Engineer: The target is ribonuclease G from Enterobacteriaceae, possibly just one domain of it: METVCYEIMREIVRVHHAYDSDRFLVYASPAVAEALKGEESHALAEVEIFVGKQVKVQVEPLYNQEQFDVVMM

The starting antibody Fv, numbered sequentially along each chain, is: VH: QVQLVQSGAEVKKPGASVKVSCKASGYNVLKHALHWVRQAPGQGLEWMGWITFVKPHANYTQMFQGRVTMTRDTSISTAYMEVSRLRSDDTAVYYCARWVLPKNDPPGKEVWGKGTTVTVSS VL: QSALTQPPSASGSPGQSVTISCTGTSSDYGDLKYVSWYQQHPGKAPKLMIYEVSKRPSGVPDRFSGSKSGNTASLTVSGLQAEDEADYYCSSSNDDFIYVFGGGTKLTVL

Folding the sequences together gives this model.
């Protein structure tokens, strides 16, 4: 759970170095999305400050806990 | 080289449907949203919506909900925008666009398709 | 009717500066967090001139600048040239990634 949240946040930072996007949309499992909005919310907020862009999390009910996608808007 | 290649001009009658395609190349489509914008003759730009290739999650303005469908076929890196129940005031140039700027060399710029002219005439 | 209001026209002589305003008129767009400016010449696709209020893409001359104050964003074109005669659109988005364009401003170079 925590490892997948870290992977998502690392992917956001990785693509930020390559592109200047509008904002980020993250597709994640219900459990990971809940963690990003709850226990990992401070870490996600720090990522938002670092990249200077909003991160919106979209729940994907059929994703397993390891599946996620980071999309540049 | 990043490109968005749109389908050719269409002439339709009121009440018909039109489906415009936008084929993307030169980048990973799964990492980017694609936006659709239209412009009627002599009028301003109208944002229609966006879609992602990873999921067919689309957001539309209220004006277009119910008549616009955005889809994609990831296997051929192609997005589609369909307008149903066409009216004469749907006559416009329809653009697809990727609004993300690469930071590295070559210098980034957003990418627009050349536009697809759709004419709806009685 | 757009949530972003622009004057329909603006003009200036070569070498002068012109400012085009873009005012957010709804609660969703009134803070103008995500403002872009597009230039469009007749028959061509729009070209991004300014994004994130004040940033210029590579290749856009520094005589194009953007700013905001309150619920109004501004595009300033200094050192006006004949090629700057075009339509200019502001755009913004809300926290749900719903985008809107202003009605456009026709810039005439006298």
């Amino acid at each position: 759970m925590e490892t997948v949240c870290y992977e998502i946040m690392r992917e956001i930072v990785r693509v930020h170095h390559a592109y200047d996007s509008d904002r980020f949309l993250v597709y994640a499992s219900p459990a990971v999305a809940e963690a990003l909005k709850g226990e990992e919310s401070h870490a996600l907020a720090e990522v938002e400050i670092f990249v200077g862009k909003q991160v919106k999390v979209q729940v994907e009910p059929l994703y397993n806990q390891e599946q996620f996608d980071v999309v540049m808007m | 080289q990043v490109q968005l290649v749109q389908s050719g001009a269409e002439v339709k009658k009121p009440g018909a449907s039109v489906k415009v395609s936008c084929k993307a190349s030169g980048y990973n489509v799964l990492k980017h949203a694609l936006h659709w914008v239209r412009q009627a003759p002599g009028q301003g730009l109208e944002w229609m919506g966006w879609i992602t290739f990873v999921k067919p999650h689309a957001n539309y303005t209220q004006m277009f909900q119910g008549r616009v469908t955005m889809t994609r076929d990831t296997s051929i890196s192609t997005a589609y925008m369909e307008v149903s129940r066409l009216r004469s005031d749907d006559t416009a140039v329809y653009y697809c666009a990727r609004w993300v700027l690469p930071k590295n060399d070559p210098p980034g710029k957003e990418v627009w398709g050349k536009g697809t002219t759709v004419t709806v005439s009685s | 009717q757009s949530a972003l209001t622009q004057p329909p026209s603006a003009s200036g002589s070569p070498g002068q500066s012109v400012t085009i305003s873009c005012t957010g008129t709804s609660s969703d767009y009134g803070d103008l967090k995500y403002v872009s400016w597009y230039q469009q010449h007749p028959g061509k696709a729009p070209k991004l001139m300014i994004y994130e209020v004040s940033k210029r893409p590579s290749g856009v001359p520094d005589r194009f600048s953007g700013s905001k104050s309150g619920n109004t964003a501004s595009l300033t074109v200094s050192g006006l040239q004949a090629e700057d005669e075009a339509d200019y659109y502001c755009s913004s988005s809300n926290d749900d990634f719903i985008y809107v364009f202003g009605g456009g401003t026709k810039l005439t170079v006298l």

Analyst: All structures and outcomes here are model predictions, untested by experiment.

Engineer: The first trial is light Y34F + F97Y. What happens?

Analyst: Light Y34 rests on target R23, and light F97, in CDR-L3, on target R23, L25, K56 and M73. The pair is predicted to improve binding and becomes the running best. Light F34 still meets R23, while light Y97 adds hydrogen bonds to the target backbone at F24, Q54 and K56. Its hydroxyl probably satisfies polar groups that phenylalanine cannot, though neither substitution is isolated.

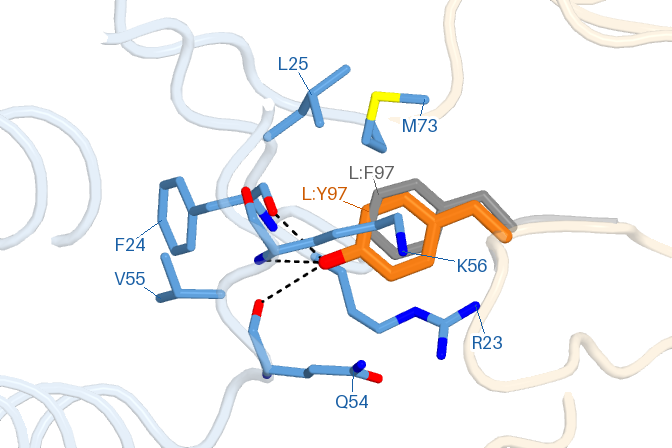
Light F97Y near target R23, F24, Q54 and K56, with the old side chain gray, the new one orange and target residues blue. Each close-up shows one of several predicted models, with close polar atoms joined by dashes; some don't hold up in repeat predictions, and the text doesn't count them.

Engineer: What about heavy W99L + L101H with light Y97F?

Analyst: In CDR-H3, heavy W99 grazes target M73 and heavy L101 pairs backbones with target D20; light Y97 makes the bonds just described. This design is expected to be a weaker binder than the running best. Heavy L99 has no stable contact and heavy H101 keeps the backbone bond. Light F97 gives up its hydrogen bonds, a plausible cause.

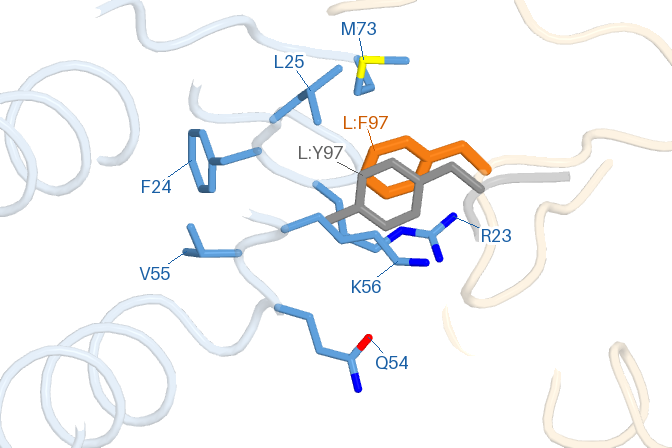
Light Y97F beside target F24, Q54 and K56.

Engineer: And heavy K103V with light Y97Q?

Analyst: Heavy K103 lies along target A18, Y19 and D20 and hydrogen-bonds to the H16 backbone, while light Y97 bonds to the backbone around target F24. These substitutions are predicted to impair binding greatly. Heavy V103 loses the H16 bond, and light Q97 touches only target R23 and M73. Polarity alone seems no replacement for tyrosine's reach and ring.

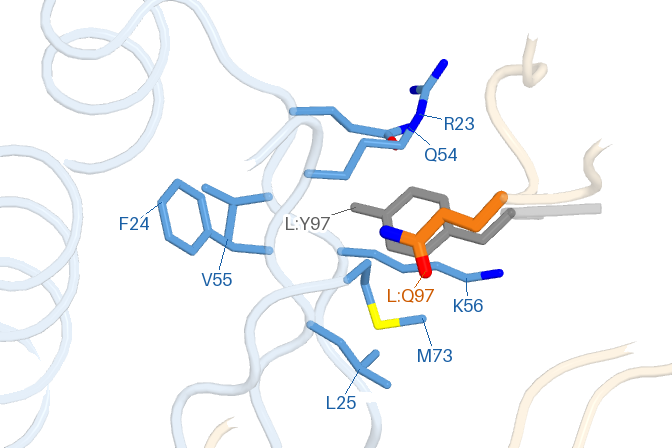
Light Y97Q among target R23, F24, K56 and M73.

Engineer: How does heavy H32L + L101N fare?

Analyst: Heavy H32, in CDR-H1, touches both target Y19 and M72, and heavy L101 sits against target D20. A weaker binder is expected. Heavy N101 retains the backbone bond, but heavy L32 reaches only M72. A flat ring may bridge the two target side chains better than a branched one.

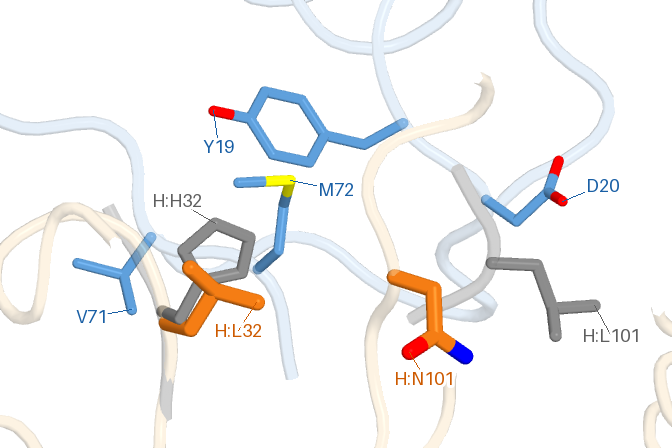
Heavy H32L + L101N near target Y19, D20 and M72.

Engineer: Next is heavy K31R + L101S with light Y97R.

Analyst: Heavy K31 forms a salt bridge with target E11, heavy L101 bonds to target D20, and light Y97 lies against target R23 and K56. The combination is predicted to impair binding severely. Heavy R31 and S101 preserve the salt bridge and backbone bond. Light R97 keeps its bond to target F24 but loses those to Q54 and K56, and brings positive charge beside R23, which probably repels it.

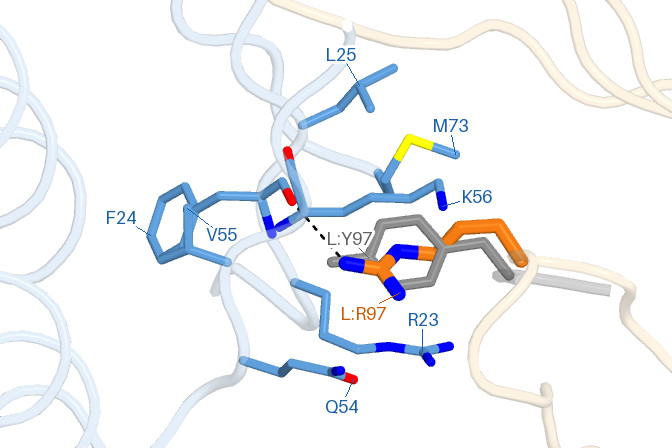
Light Y97R next to target R23, F24 and K56.

Engineer: What does heavy V100A + P102M do?

Analyst: Heavy V100 contacts target Y19, S21 and M72, and heavy P102 leans on Y19. Predicted binding is essentially unchanged, so the running best stays. Heavy A100 no longer reaches Y19, but heavy M102 still does. Valine's extra bulk may be dispensable, unless the two effects cancel.

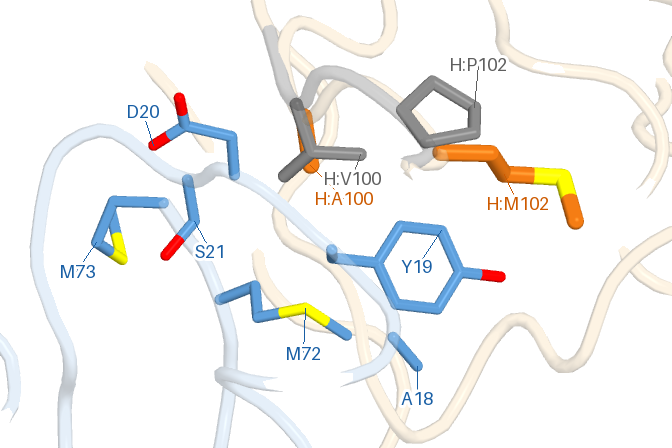
Heavy V100A + P102M around target Y19, S21 and M72.

Engineer: Take heavy K31W + K103N with light Y99G.

Analyst: Heavy K31 pairs with target E11, heavy K103 bonds to target H16, and light Y99 hydrogen-bonds to target D22. The result is expected to be a weaker binder. Heavy N103 bonds to the backbone of both H16 and H17, but heavy W31 forfeits the salt bridge and light G99 has no side chain to offer D22. Those losses, or the removal of positive charge, could explain it.

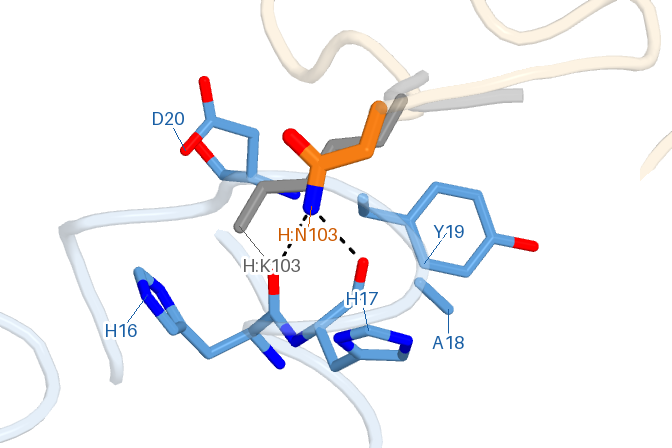
Heavy K103N alongside target H16, H17 and A18.

Engineer: And heavy L30H + P102A?

Analyst: Heavy L30 only brushes target V71, and heavy P102 rests on target Y19. This pair is predicted to impair binding. Both new residues touch much what the old ones did, so their contacts don't explain it.

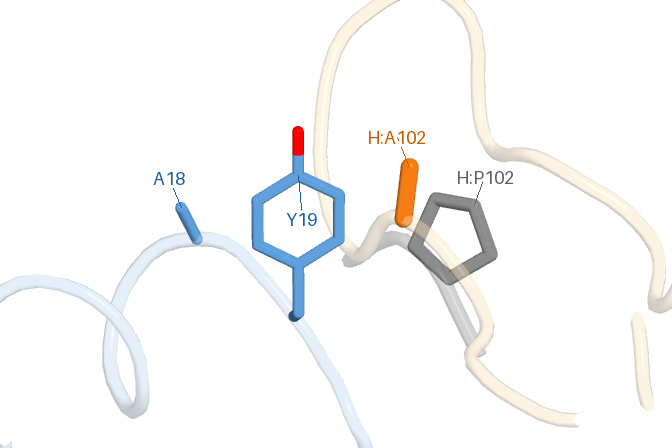
Heavy P102A beside target A18 and Y19.

Engineer: What comes of heavy H32Y + K103L with light D96W?

Analyst: Heavy H32 spans target Y19 and M72, heavy K103 bonds to target H16, and light D96 forms a salt bridge with target K56. A much weaker binder is expected. Heavy Y32 loses Y19, heavy L103 loses the H16 bond, and light W96 hardly reaches K56. The losses may add up, and evidently not every ring at heavy 32 meets both partners.

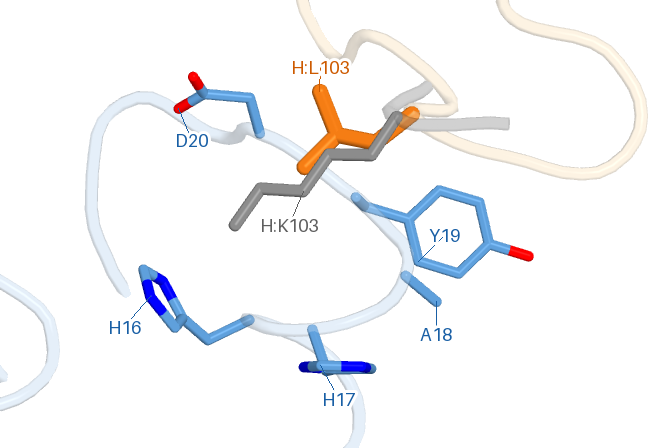
Heavy K103L along target H16, A18, Y19 and D20.

Engineer: Now heavy H32M + K55L + V100Y.

Analyst: Heavy H32 and V100 share target Y19 and M72. Heavy K55, in CDR-H2, lies against target Y27, E60 and Y63, forming a salt bridge with E60. The prediction is that these substitutions impair binding. Heavy L55 keeps its neighbors without the salt bridge, heavy M32 touches only M72, and heavy Y100 only Y19. Tyrosine may be too large for the space.

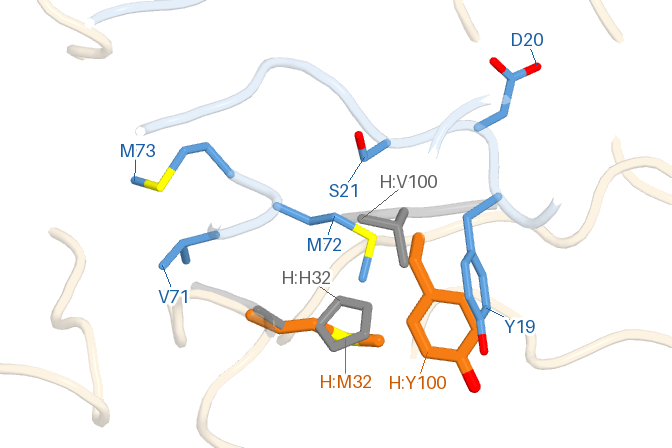
Heavy V100Y + H32M near target Y19, S21 and M72.

Engineer: What about heavy H32F + V100A?

Analyst: Again, both old residues touch target Y19 and M72, with heavy V100 also reaching target S21. This design is expected to be a stronger binder and becomes the running best. Heavy F32 holds both Y19 and M72, heavy A100 touches only S21, and heavy K103 gains a salt bridge with target D20. Since heavy V100A brought no gain alongside P102M, the nonpolar ring is the likelier contributor, though alanine may make room for it.

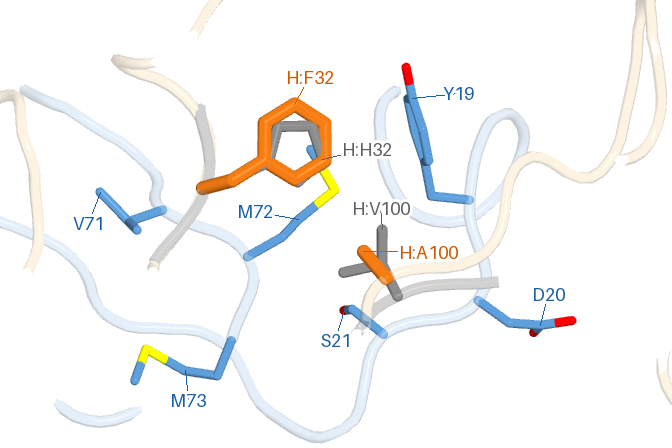
Heavy V100A + H32F around target Y19, S21 and M72.

Engineer: How about heavy K55V + H57D + L101I?

Analyst: Heavy K55 pairs with target E60, heavy H57 hydrogen-bonds to target Y27 and touches Q58, and heavy L101 bonds to the target D20 backbone. Together the substitutions are predicted to improve binding, and all are carried forward. Heavy V55 still meets target Y27, E60 and Y63, heavy D57 keeps the Y27 bond, and heavy I101 the backbone bond. Light K55 gains a salt bridge with target D20, while those to target E60 and K56 disappear. Compact valine may suit the tyrosines, but the contacts give no clear explanation.

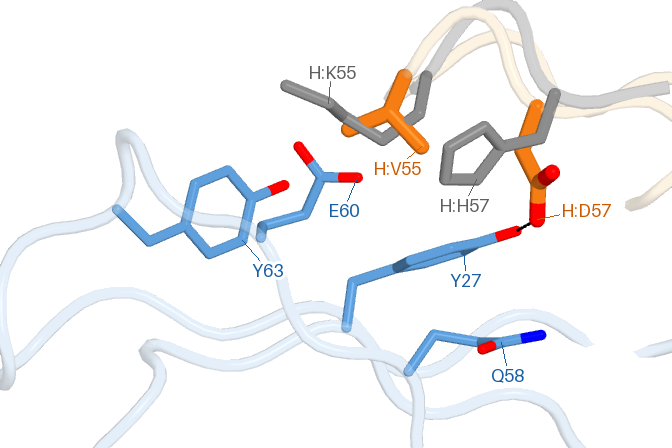
Heavy K55V + H57D near target Y27, Q58, E60 and Y63.

Engineer: Next is heavy V55Y + R98I.

Analyst: Heavy V55 sits against target Y27, E60 and Y63, while heavy R98 just skims target Y19. Compared with the running best, a weaker binder is expected. Heavy Y55 hydrogen-bonds to E60 but leaves Y27, and heavy I98 has no lasting contact. The lost Y27 packing may matter, or the arginine may have supported CDR-H3.

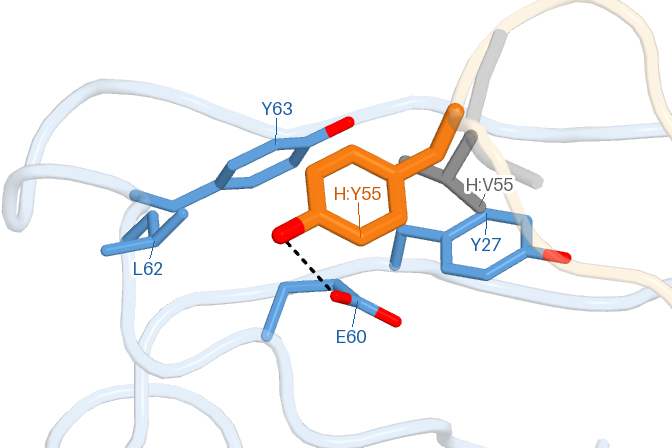
Heavy V55Y beside target Y27, E60 and Y63.

Engineer: And heavy D57V with light S93T?

Analyst: Heavy D57 hydrogen-bonds to target Y27, and light S93 to target D22 and R23. These changes are predicted to impair binding. Heavy V57 and light T93 merely rest against Y27 and R23, respectively. Heavy T52 picks up a bond to Y27, but that apparently fails to offset the polar contacts lost.

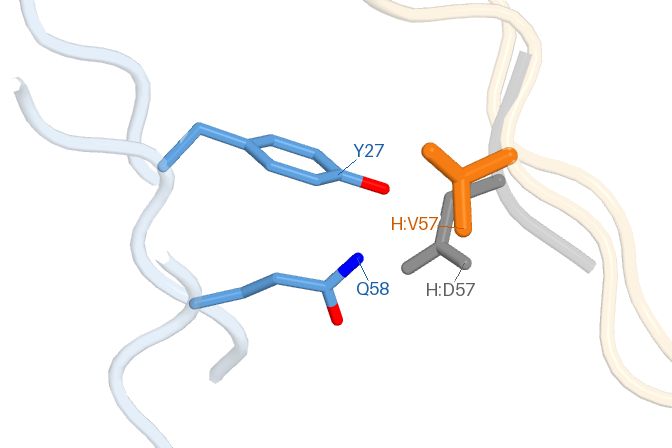
Heavy D57V near target Y27 and Q58.

Engineer: What happens with heavy K103F and light D96E?

Analyst: Heavy K103 bonds to target H16 and pairs with D20, while light D96 now scarcely contacts target K56. The design is expected to be a weaker binder. Light E96 restores the K56 salt bridge, but heavy F103, despite lying along target H17 through D20, loses both the H16 bond and the D20 salt bridge. This site probably needs lysine's charged tip as well as packing.

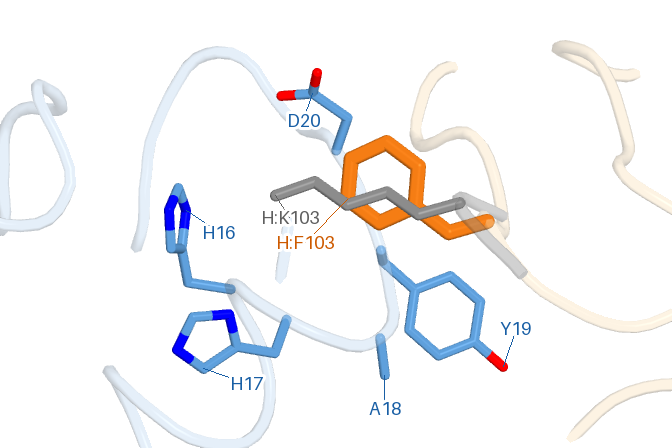
Heavy K103F along target H16, H17, A18, Y19 and D20.

Engineer: And heavy F32I + D57P?

Analyst: Heavy F32 bridges target Y19 and M72, and heavy D57 bonds to target Y27. The pair is predicted to impair binding. Heavy I32 keeps only Y19, and heavy P57 makes no steady contact. Either loss could be responsible, and proline may also distort CDR-H2.

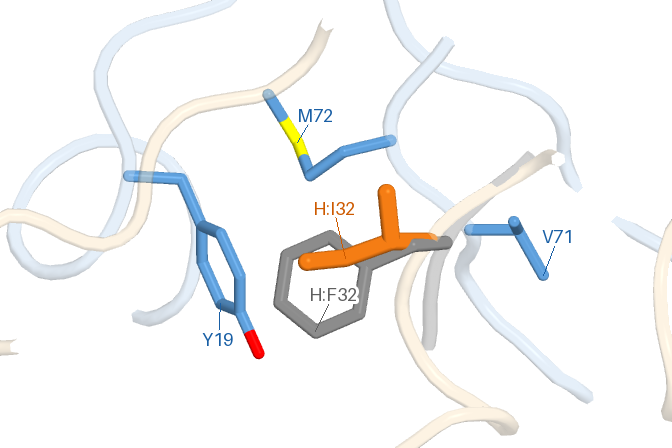
Heavy F32I near target Y19, V71 and M72.

Engineer: Which design is best overall?

Analyst: The one carrying heavy H32F + K55V + H57D + V100A + L101I and light Y34F + F97Y. It is expected to be a much stronger binder than the start, and its interface is modelled with confidence. Its sequence is: VH: QVQLVQSGAEVKKPGASVKVSCKASGYNVLKFALHWVRQAPGQGLEWMGWITFVVPDANYTQMFQGRVTMTRDTSISTAYMEVSRLRSDDTAVYYCARWAIPKNDPPGKEVWGKGTTVTVSS VL: QSALTQPPSASGSPGQSVTISCTGTSSDYGDLKFVSWYQQHPGKAPKLMIYEVSKRPSGVPDRFSGSKSGNTASLTVSGLQAEDEADYYCSSSNDDYIYVFGGGTKLTVL

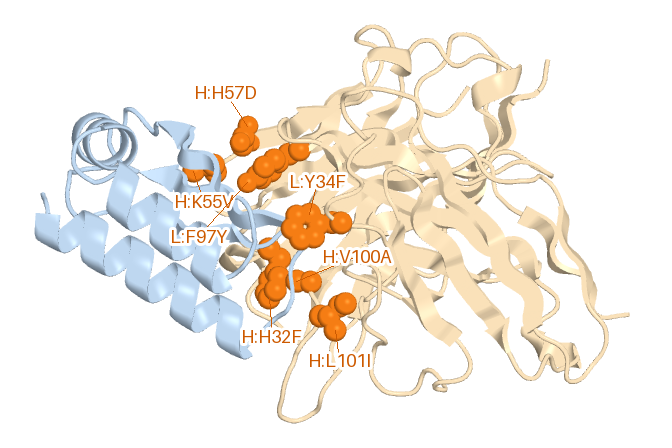
The whole final complex, with the target pale blue, the binder pale orange and side chains that differ from the start as orange spheres.

Engineer: So what does this target want from a binder?

Analyst: The predictions favor tyrosine at light 97, packing by target R23 and bonding to the backbone at F24, Q54 and K56. They favor phenylalanine at heavy 32 across target Y19 and M72, and lysine at heavy 103 reaching target H16 and D20. The best design also has small alanine at heavy 100, and compact valine at heavy 55 with a hydrogen-bonding aspartate at heavy 57, both against target Y27. Heavy 101 binds through its backbone, so its side-chain preference is less clear.

The predictions also favor keeping heavy K31 for target E11, and light S93 and Y99 for target D22 and R23. They argue against positive charge at light 97, uncharged residues at heavy 103, tyrosine at heavy 55 or 100, and anything at heavy 32 that reaches only one partner. Because the substitutions always come in groups, each of these preferences remains an inference.